# Shaping a nanobody against the 5'-nucleotidase SurE

The surface this nanobody covers is mostly helical: two stretches of helix where lysines and an arginine lie among nonpolar side chains, with the start of the chain nearby. It belongs to the 5'-nucleotidase SurE from unclassified Elusimicrobiota. Every structure and every effect on binding here is a computational prediction, not a measurement.

Target sequence: MSRILISNDDGIYGIGLNTLIKAIRPLGEVIVVVPDSERSAASHSITLHKPFRVQRMPIELGVKDLIYVYVANGTPSDCVKFGIHQVLKDKKVDLVIGGINNGPNLGEDTIYSGTVAVARQGAMLGVPAFAISVTKDSKPSFLMAAKIAYKIAKKVLKNKLPARVFLNVNVPPNLNHNSSLKVTSLGRRVYGKAIPSGIDPRGNPYYWLAGDVPKGIPEKGTDIEAIKSHFVSVTPLTLDSTCNSFLPELNSWKF

Starting nanobody: QLQLVETGGGLVKPGGSLRLSCVVSGFTLSDFIMAWVRQAPGKELEWVSDIAAVVDDIYYADSVKGRFTISTDNAKNTLYLQMSSLKPEDTAVYYCARVSRKNPDSYDYWGQGTQVTVSS

In silico complex, binder last:
């Protein structure tokens, strides 16, 4: 039996969640655990010192098409941990899916992403996992990404992933080659340095840290180049951030 | 009650065409992978085609590629098999079946079947 855990960083009200559930449920039993509010840029944060609270809530996927999901006061990573260790206690979870996110998670953005953190948490707990995002927030984009998610889920359920590996998937608008995929590495993002500011009615300064929209460097073989070329990007990621190529030199340093 | 009812079978000449229908009740067909499976006289069951309608994910057996087309009408909760360029080898009882979510190598519900006979 295939058991598939879905989470996100948008909560229960996003079109990306509903579209993903509908596309995936032909493949097996779907369990949904999501935050009670948007957790954009939550990264891989976890809740350590507060009670985690959860309730079951109905969502409508269509006419007379109702399912129950778990909604929690935690992070996307907390939701995955709860889904695996409590909801599906003593049951095998075959796949964890984060998404569908309503914005890209390319290059170094993956460090900040709660959507990517869902997949990373799945991999940390020994479950095959992927995260999926659209680069344009539109209904056609979510429908296309749902088809891509189904295809990837089917392959991962059959083939598995290496231990501690998960996938990051980005789906661009207007695919010229109808679902052509590229296997990519992470590209680099260029973030603007401007921090817009203003003065509130009491004369106190305030700042906008989310200034300019980040630019991408479309280096060959990267997720950023694939998206700019209208391909789906699939990037395998690992949990281990060790820079193995620098170990010998660092070892030569005298401490 | 879960029910799958096939219609549209019959006698047809080689090179002819038929369209099979499977009306589904008691569940939404787009929530499942739906299949056509056939059994020729004295032979084992043979998978023909399947579809996950929600994502338009469609597969065919090599023996029918290019001649058969699987489709759905979700508003009518109906699965179709358009068969063309029919050969005597296509003579079989054709079943509509639902792929089990619990065991994707098996089918948990079947229709009664409809006979297709291709002969001069």
């Amino acid at each position: 039996m295939s058991r598939i855990l879905i989470s996100n960083d948008d909560g229960i009200y996003g079109i990306g969640l509903n579209t993903l559930i509908k596309a995936i449920r032909p493949l097996g039993e779907v369990i949904v655990v999501v935050p009670d509010s948007e957790r954009s840029a939550a990264s891989h944060s976890i809740t350590l010192h507060k009670p985690f609270r959860v309730q079951r809530m109905p969502i409508e996927l269509g006419v007379k098409d109702l399912i129950y999901v778990y909604v929690a006061n935690g992070t996307p990573s907390d939701c995955v941990k709860f889904g695996i260790h409590q909801v599906l206690k003593d049951k095998k979870v075959d796949l964890v899916i984060g998404g569908i996110n309503n914005g890209p998670n390319l290059g170094e953005d993956t460090i900040y992403s709660g959507t990517v953190a869902v997949a990373r948490q799945g991999a940390m707990l020994g479950v095959p996992a992927f995260a999926i995002s659209v680069t344009k927030d539109s209904k056609p984009s979510f429908l296309m990404a749902a088809k891509i998610a189904y295809k990837i889920a089917k392959k991962v359920l059959k083939n598995k992933l290496p231990a501690r590996v998960f996938l990051n998937v980005n789906v661009p608008p207007n695919l010229n080659h109808n679902s052509s995929l590229k296997v990519t590495s992470l590209g680099r993002r260029v973030y603007g340095k401007a921090i817009p500011s203003g003065i509130d009615p009491r004369g106190n300064p305030y700042y906008w840290l989310a200034g300019d929209v980040p630019k991408g460097i479309p280096e060959k073989g990267t997720d950023i180049e694939a998206i700019k070329s209208h391909f789906v990007s699939v990037t395998p990621l690992t949990l281990d951030s060790t820079c193995n190529s620098f170990l010998p030199e660092l070892n030569s340093w005298k401490f | 009650q879960l029910q799958l009812v096939e219609t549209g079978g019959g006698l047809v000449k080689p090179g002819g065409s038929l369209r099979l229908s499977c009306v589904v009740s008691g569940f939404t067909l787009s929530d499942f992978i739906m299949a056509w499976v056939r059994q020729a006289p004295g032979k084992e069951l043979e998978w023909v085609s399947d579809i996950a309608a929600v994502v338009d994910d469609i597969y065919y057996a090599d023996s029918v590629k290019g001649r058969f087309t699987i489709s759905t009408d979700n508003a009518k909760n109906t699965l179709y098999l358009q068969m063309s360029s029919l050969k005597p080898e296509d003579t079989a009882v054709y079943y509509c079946a639902r792929v089990s979510r619990k065991n994707p190598d098996s089918y948990d519900y079947w229709g009664q079947g409809t006979q297709v006979t291709v002969s001069s």

Residues are numbered sequentially along each chain, without an antibody numbering scheme.

All three binding loops meet the target at the outset. In CDR1, Asp31 forms a salt bridge with target Arg25. In CDR2, Ala52, Val54 and Val55 rest against the helices, while Asp56 and Asp57 pair with target Lys147 and Lys154. In CDR3, Arg101 and Lys102 hydrogen-bond to the target's backbone. Each round makes one or two swaps in the reference, the best design so far.

## Round 1: Asn31 and Tyr54

With asparagine in place of Asp31 and tyrosine in place of Val54, the nanobody is predicted to bind far better, and both swaps enter the reference. Asp31 pairs with target Arg25 but also sits near the negative Asp65. Neutral asparagine gives up the salt bridge and hydrogen-bonds to that aspartate, plausibly relieving repulsion. Tyr54 keeps valine's contacts with target Lys22 and Ala23 but loses Pro26. Either swap, or both, could explain the gain.

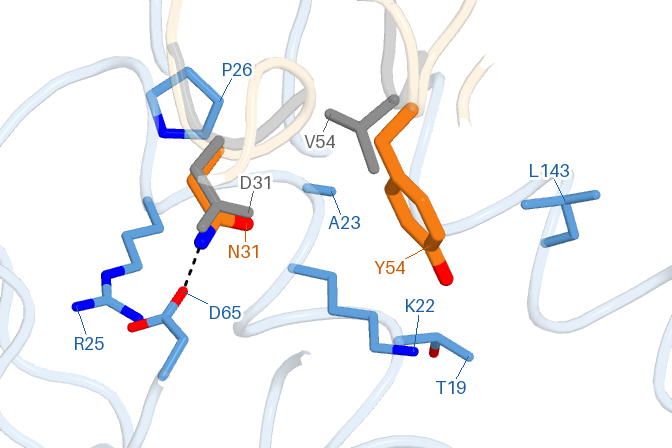
Asparagine in place of Asp31 and tyrosine in place of Val54, with old side chains gray, new ones orange, and target residues including Lys22, Arg25 and Asp65 blue. The close-ups each come from a single predicted structure, whose polar contacts are dashed; the description keeps to bonds found in a majority of the models.

## Round 2: Phe54 and Leu101

Phenylalanine in place of Tyr54 and leucine in place of Arg101 give a variant predicted to bind far worse. It cannot be placed reliably on the target, so its contacts are unknown. The swaps remove a hydroxyl from the ring beside target Lys22 and Ala23, along with the arginine that hydrogen-bonds to the backbone of target Arg25.

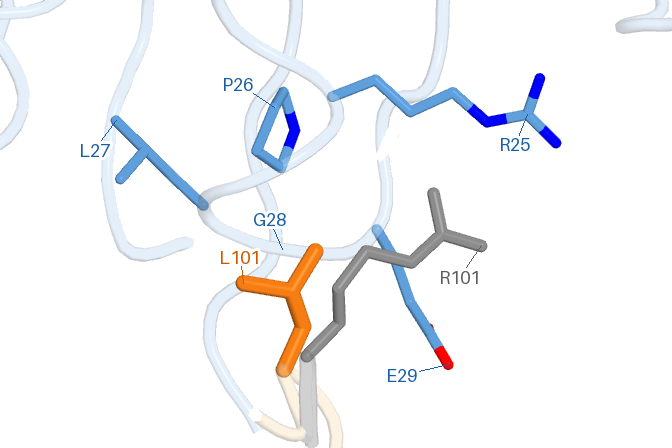
Leucine in place of Arg101, laid onto the reference's pose near target Arg25 and Gly28.

## Round 3: Leu104

Carrying leucine in place of Pro104, the design is predicted to bind better and becomes the reference. Proline makes no consistent contact, whereas leucine reaches from CDR3 to target Leu27. Burying these two nonpolar side chains against each other is the likely benefit.

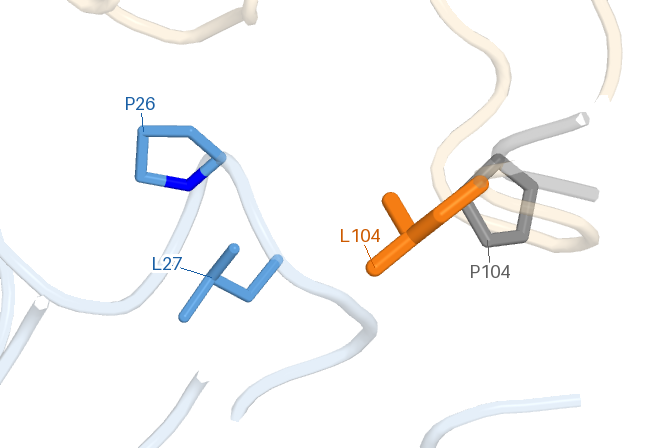
Leucine in place of Pro104, beside target Pro26 and Leu27.

## Round 4: Glu54 and Tyr102

This variant, with glutamate in place of Tyr54 and tyrosine in place of Lys102, is predicted to bind far worse. Glu54 gains a salt bridge to target Lys22 but leaves Ala23. Tyr102 leans on target Met1 without the earlier backbone hydrogen bond. These losses may outweigh both the charge pair and a new bond from Arg101 to the backbone of target Gly28.

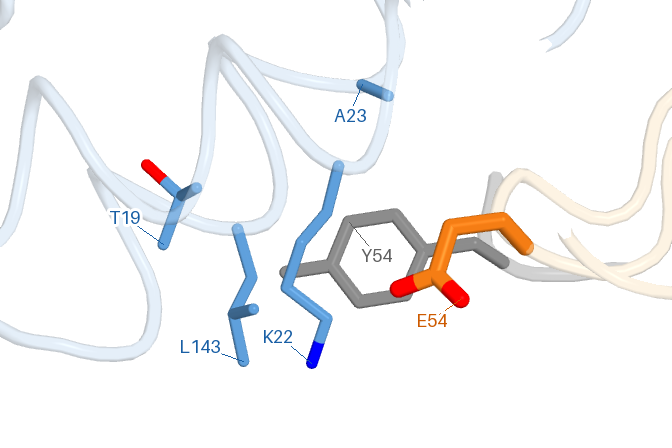
Glutamate in place of Tyr54, near target Lys22 and Ala23.

## Round 5: Tyr55 and Trp102

Put tyrosine in place of Val55 and tryptophan in place of Lys102, and the nanobody is predicted to bind far worse. No dependable arrangement of the complex emerges. Val55 nestles among target Ala23, Lys147 and Tyr150, where a ring may not fit, and tryptophan could disturb the backbone bond to target Met1.

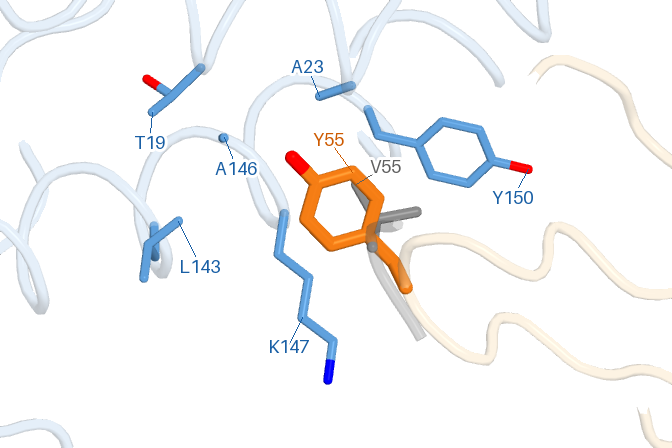
Tyrosine in place of Val55, among target Ala23, Lys147 and Tyr150.

## Round 6: Ile32

With isoleucine in place of Phe32, the design is predicted to bind far worse. Both side chains only graze target Pro26, so the contacts do not explain the drop. Phenylalanine may help hold CDR1 in shape.

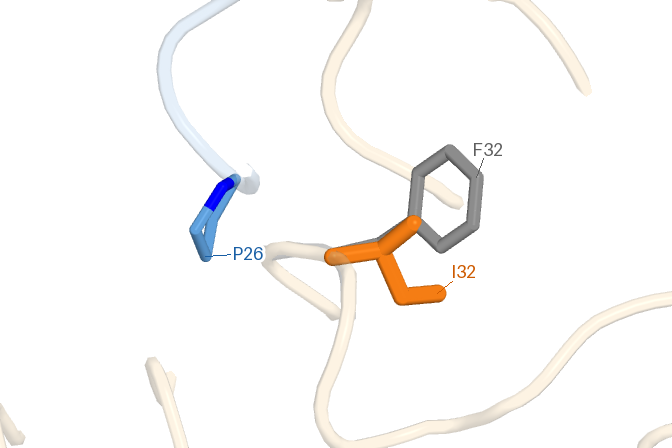
Isoleucine in place of Phe32, beside target Pro26.

## Round 7: Gly31 and His54

Glycine in place of Asn31, together with histidine in place of Tyr54, yields a design predicted to bind far worse. In the current reference, Asn31 lies against target Arg25 and hydrogen-bonds to it. Glycine, lacking a side chain, just brushes Arg25 and Pro26. Histidine still meets target Lys22 and Ala23, though its smaller ring may cover them less well.

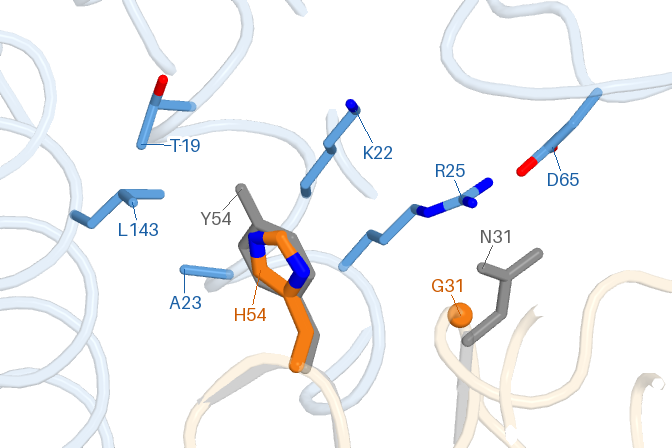
Glycine in place of Asn31 and histidine in place of Tyr54, near target Lys22, Ala23 and Arg25.

## Round 8: Phe55

The nanobody with phenylalanine in place of Val55 is predicted to bind far worse, and its position on the target becomes uncertain. This time the swap stands alone, which suggests that the space between target Ala23, Lys147 and Tyr150 cannot take an aromatic ring, even a nonpolar one.

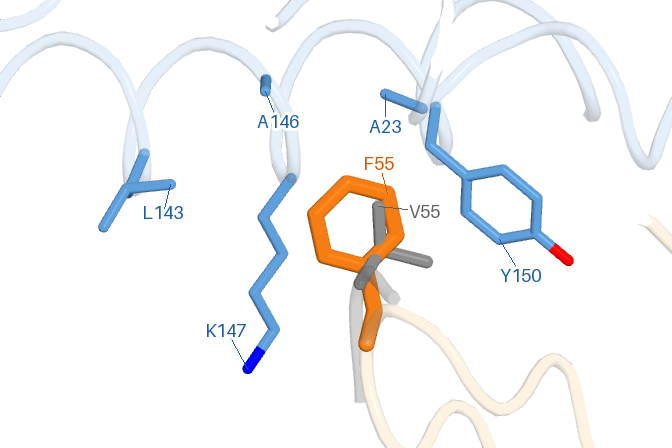
Phenylalanine in place of Val55, among target Ala23, Lys147 and Tyr150.

## Round 9: Ile55 and Glu104

Combining isoleucine in place of Val55 with glutamate in place of Leu104 gives a variant predicted to bind far worse, with no trustworthy placement. Isoleucine adds only one carbon, which might still crowd valine's site. Glutamate puts a charge where leucine meets target Leu27, so isoleucine cannot be blamed on its own.

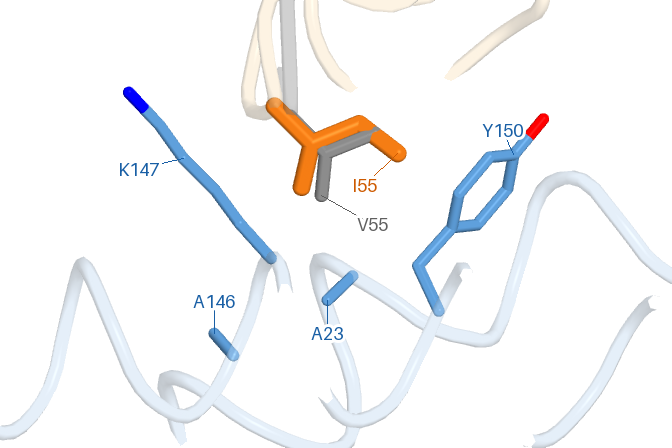
Isoleucine in place of Val55, near target Ala23, Ala146, Lys147 and Tyr150.

## Round 10: Tyr57 and Tyr102

With tyrosine in place of both Asp57 and Lys102, the design is predicted to bind far worse. The modelled complex is too uncertain to read. Asp57 rests on target Tyr150 and forms a salt bridge with Lys154, which neutral tyrosine cannot reproduce. The second ring may upset the backbone pairing with target Met1.

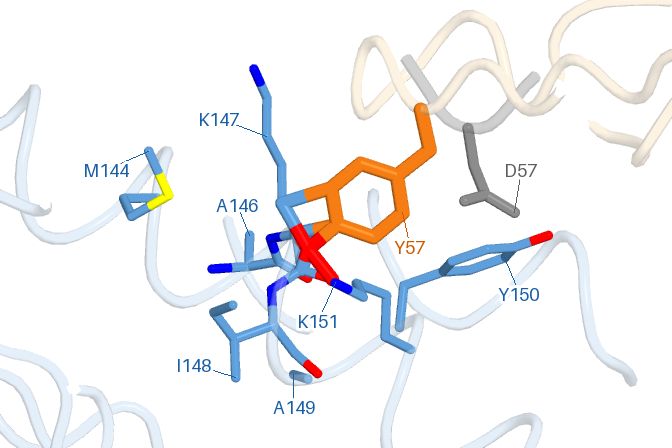
Tyrosine in place of Asp57, near target Lys147, Tyr150 and Lys151.

## Round 11: Glu55

Glutamate in place of Val55 produces a nanobody predicted to bind far worse, again without a reliable binding position. Target Lys147 might look like a partner for an acid, but valine's contacts with it, Ala23 and Tyr150 are a matter of close packing. Burying a longer, charged side chain there is probably costly.

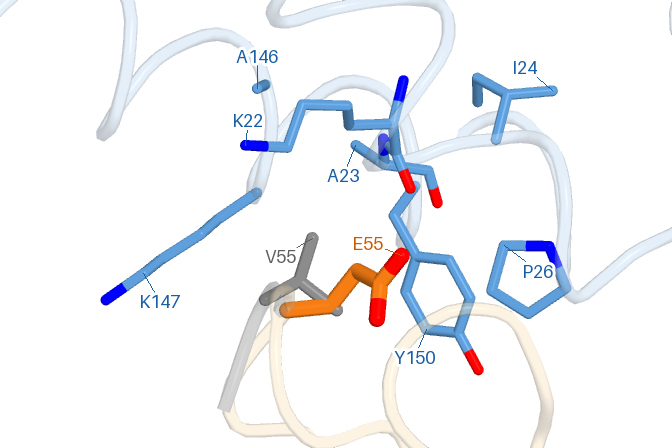
Glutamate in place of Val55, among target Ala23, Lys147 and Tyr150.

## Round 12: Thr59 and Ser102

Given threonine in place of Tyr59 and serine in place of Lys102, the design is predicted to bind better, and both swaps join the reference. Tyr59 only skims target Lys154, and threonine makes no lasting contact. Ser102 keeps the backbone hydrogen bond to target Met1 and also settles against that residue. A small, neutral side chain may allow a closer fit, though the two swaps' effects cannot be separated.

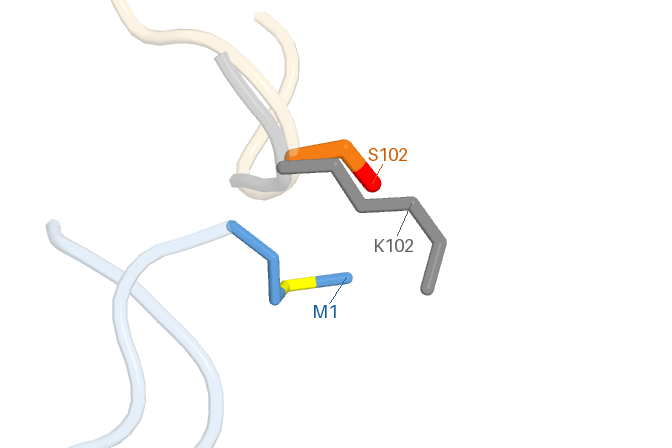
Serine in place of Lys102, beside target Met1.

## Round 13: Ala57 and Asp104

A variant with alanine in place of Asp57 and aspartate in place of Leu104 is predicted to bind far worse. It finds no convincing seat on the target. Alanine cannot form the salt bridge to target Lys154, and aspartate is a poor match for nonpolar Leu27, so both changes could contribute.

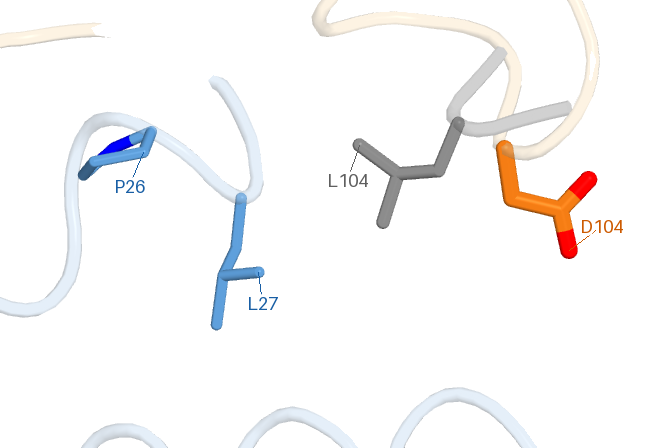
Aspartate in place of Leu104, laid onto the reference's pose near target Pro26 and Leu27.

## Round 14: Gln54 and Val101

With glutamine in place of Tyr54 and valine in place of Arg101, the nanobody is predicted to bind far worse. Gln54 stays on target Lys22 but loses Ala23. Val101 still touches target Gly28, but its side chain cannot hydrogen-bond to the backbone of Arg25. Each position keeps only part of its former role.

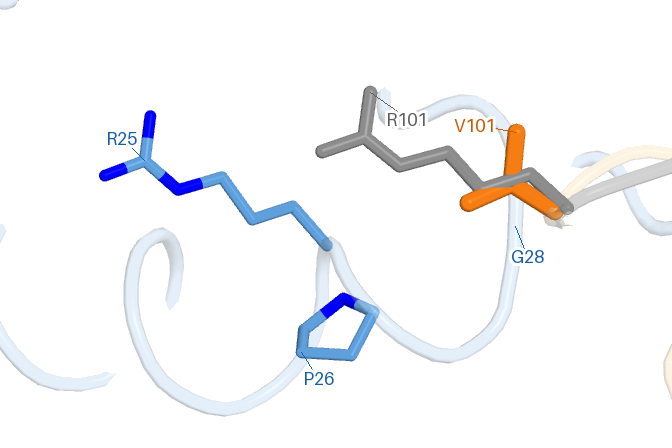
Valine in place of Arg101, near target Arg25, Pro26 and Gly28.

## Round 15: Tyr31 and Trp57

Tyrosine in place of Asn31 and tryptophan in place of Asp57 make a design predicted to bind far worse. Tyr31 lies against target Arg25 and Asp65, with its hydrogen bond going to the latter. Trp57 contacts target Tyr150 and Lys151 but forfeits the salt bridge to Lys154. The added packing apparently fails to repay what is lost.

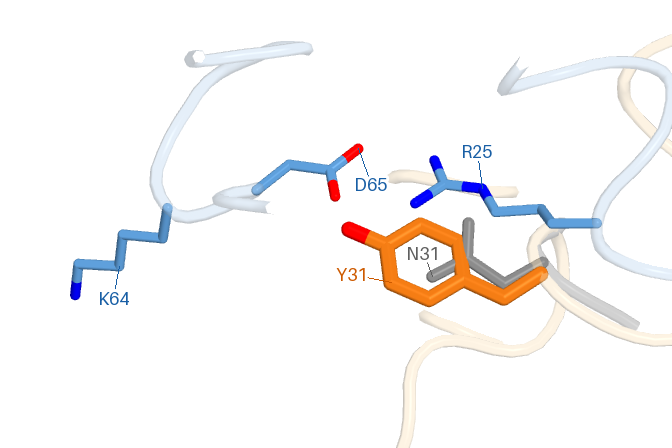
Tyrosine in place of Asn31, near target Arg25, Lys64 and Asp65.

## Round 16: His32 and Ile101

Bearing histidine in place of Phe32 and isoleucine in place of Arg101, the nanobody is predicted to bind far worse. Position 32 still hardly meets target Pro26, although the binder's Ile33 now rests on it. Ile101 keeps the contact with target Gly28 but loses the hydrogen bond to Arg25. That loss, a shift in CDR1, or both may be responsible.

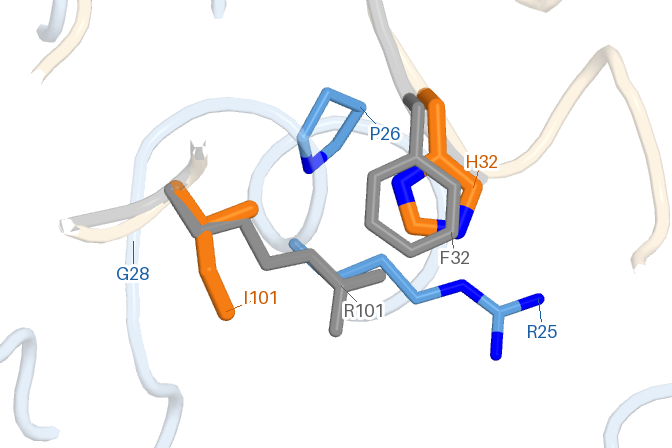
Histidine in place of Phe32 and isoleucine in place of Arg101, near target Arg25, Pro26 and Gly28.

## The resulting design

The best design overall comes from round 12 and carries Asn31, Tyr54, Thr59, Ser102 and Leu104. It is predicted to bind far better than the start, with moderate confidence in the modelled interface.

Final nanobody: QLQLVETGGGLVKPGGSLRLSCVVSGFTLSNFIMAWVRQAPGKELEWVSDIAAYVDDITYADSVKGRFTISTDNAKNTLYLQMSSLKPEDTAVYYCARVSRSNLDSYDYWGQGTQVTVSS

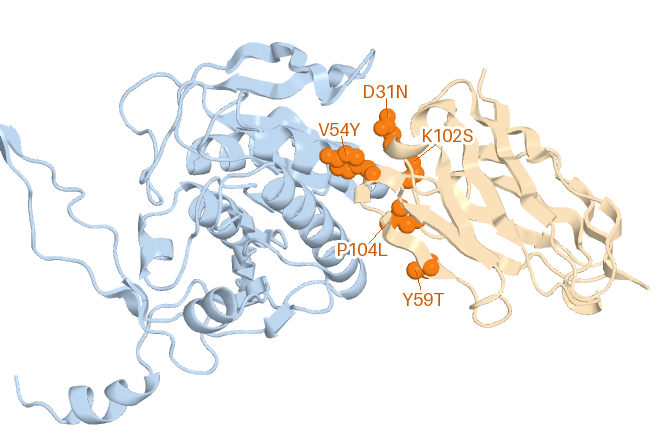
The whole final complex, with the target pale blue, the nanobody pale orange, and side chains that differ from the start as orange spheres.

## What SurE wants from a binder

In CDR2, the predictions favor a compact, nonpolar valine at 55, tucked among target Ala23, Lys147 and Tyr150. Phenylalanine or glutamate there is enough to worsen predicted binding sharply. Nearby, they favor tyrosine at 54 over target Lys22 and Ala23, and aspartate at 57 facing target Lys154, although both preferences rest on paired swaps.

In CDR3, the clearest gain comes from leucine at 104 against target Leu27. Paired swaps also point to arginine at 101, bonded to the backbone of target Arg25, and a small serine at 102 beside target Met1. In CDR1, the favored combination is a neutral asparagine at 31, near the target's oppositely charged Arg25 and Asp65, and phenylalanine at 32, which matters despite its scant contact.

The predictions argue against aromatic bulk at 55, 57 and 102, acids at 54, 55 and 104, and nonpolar replacements at 101, with the evidence firmest at 55. On this surface, they favor a close fit and preserved hydrogen bonds over simply adding size or negative charge.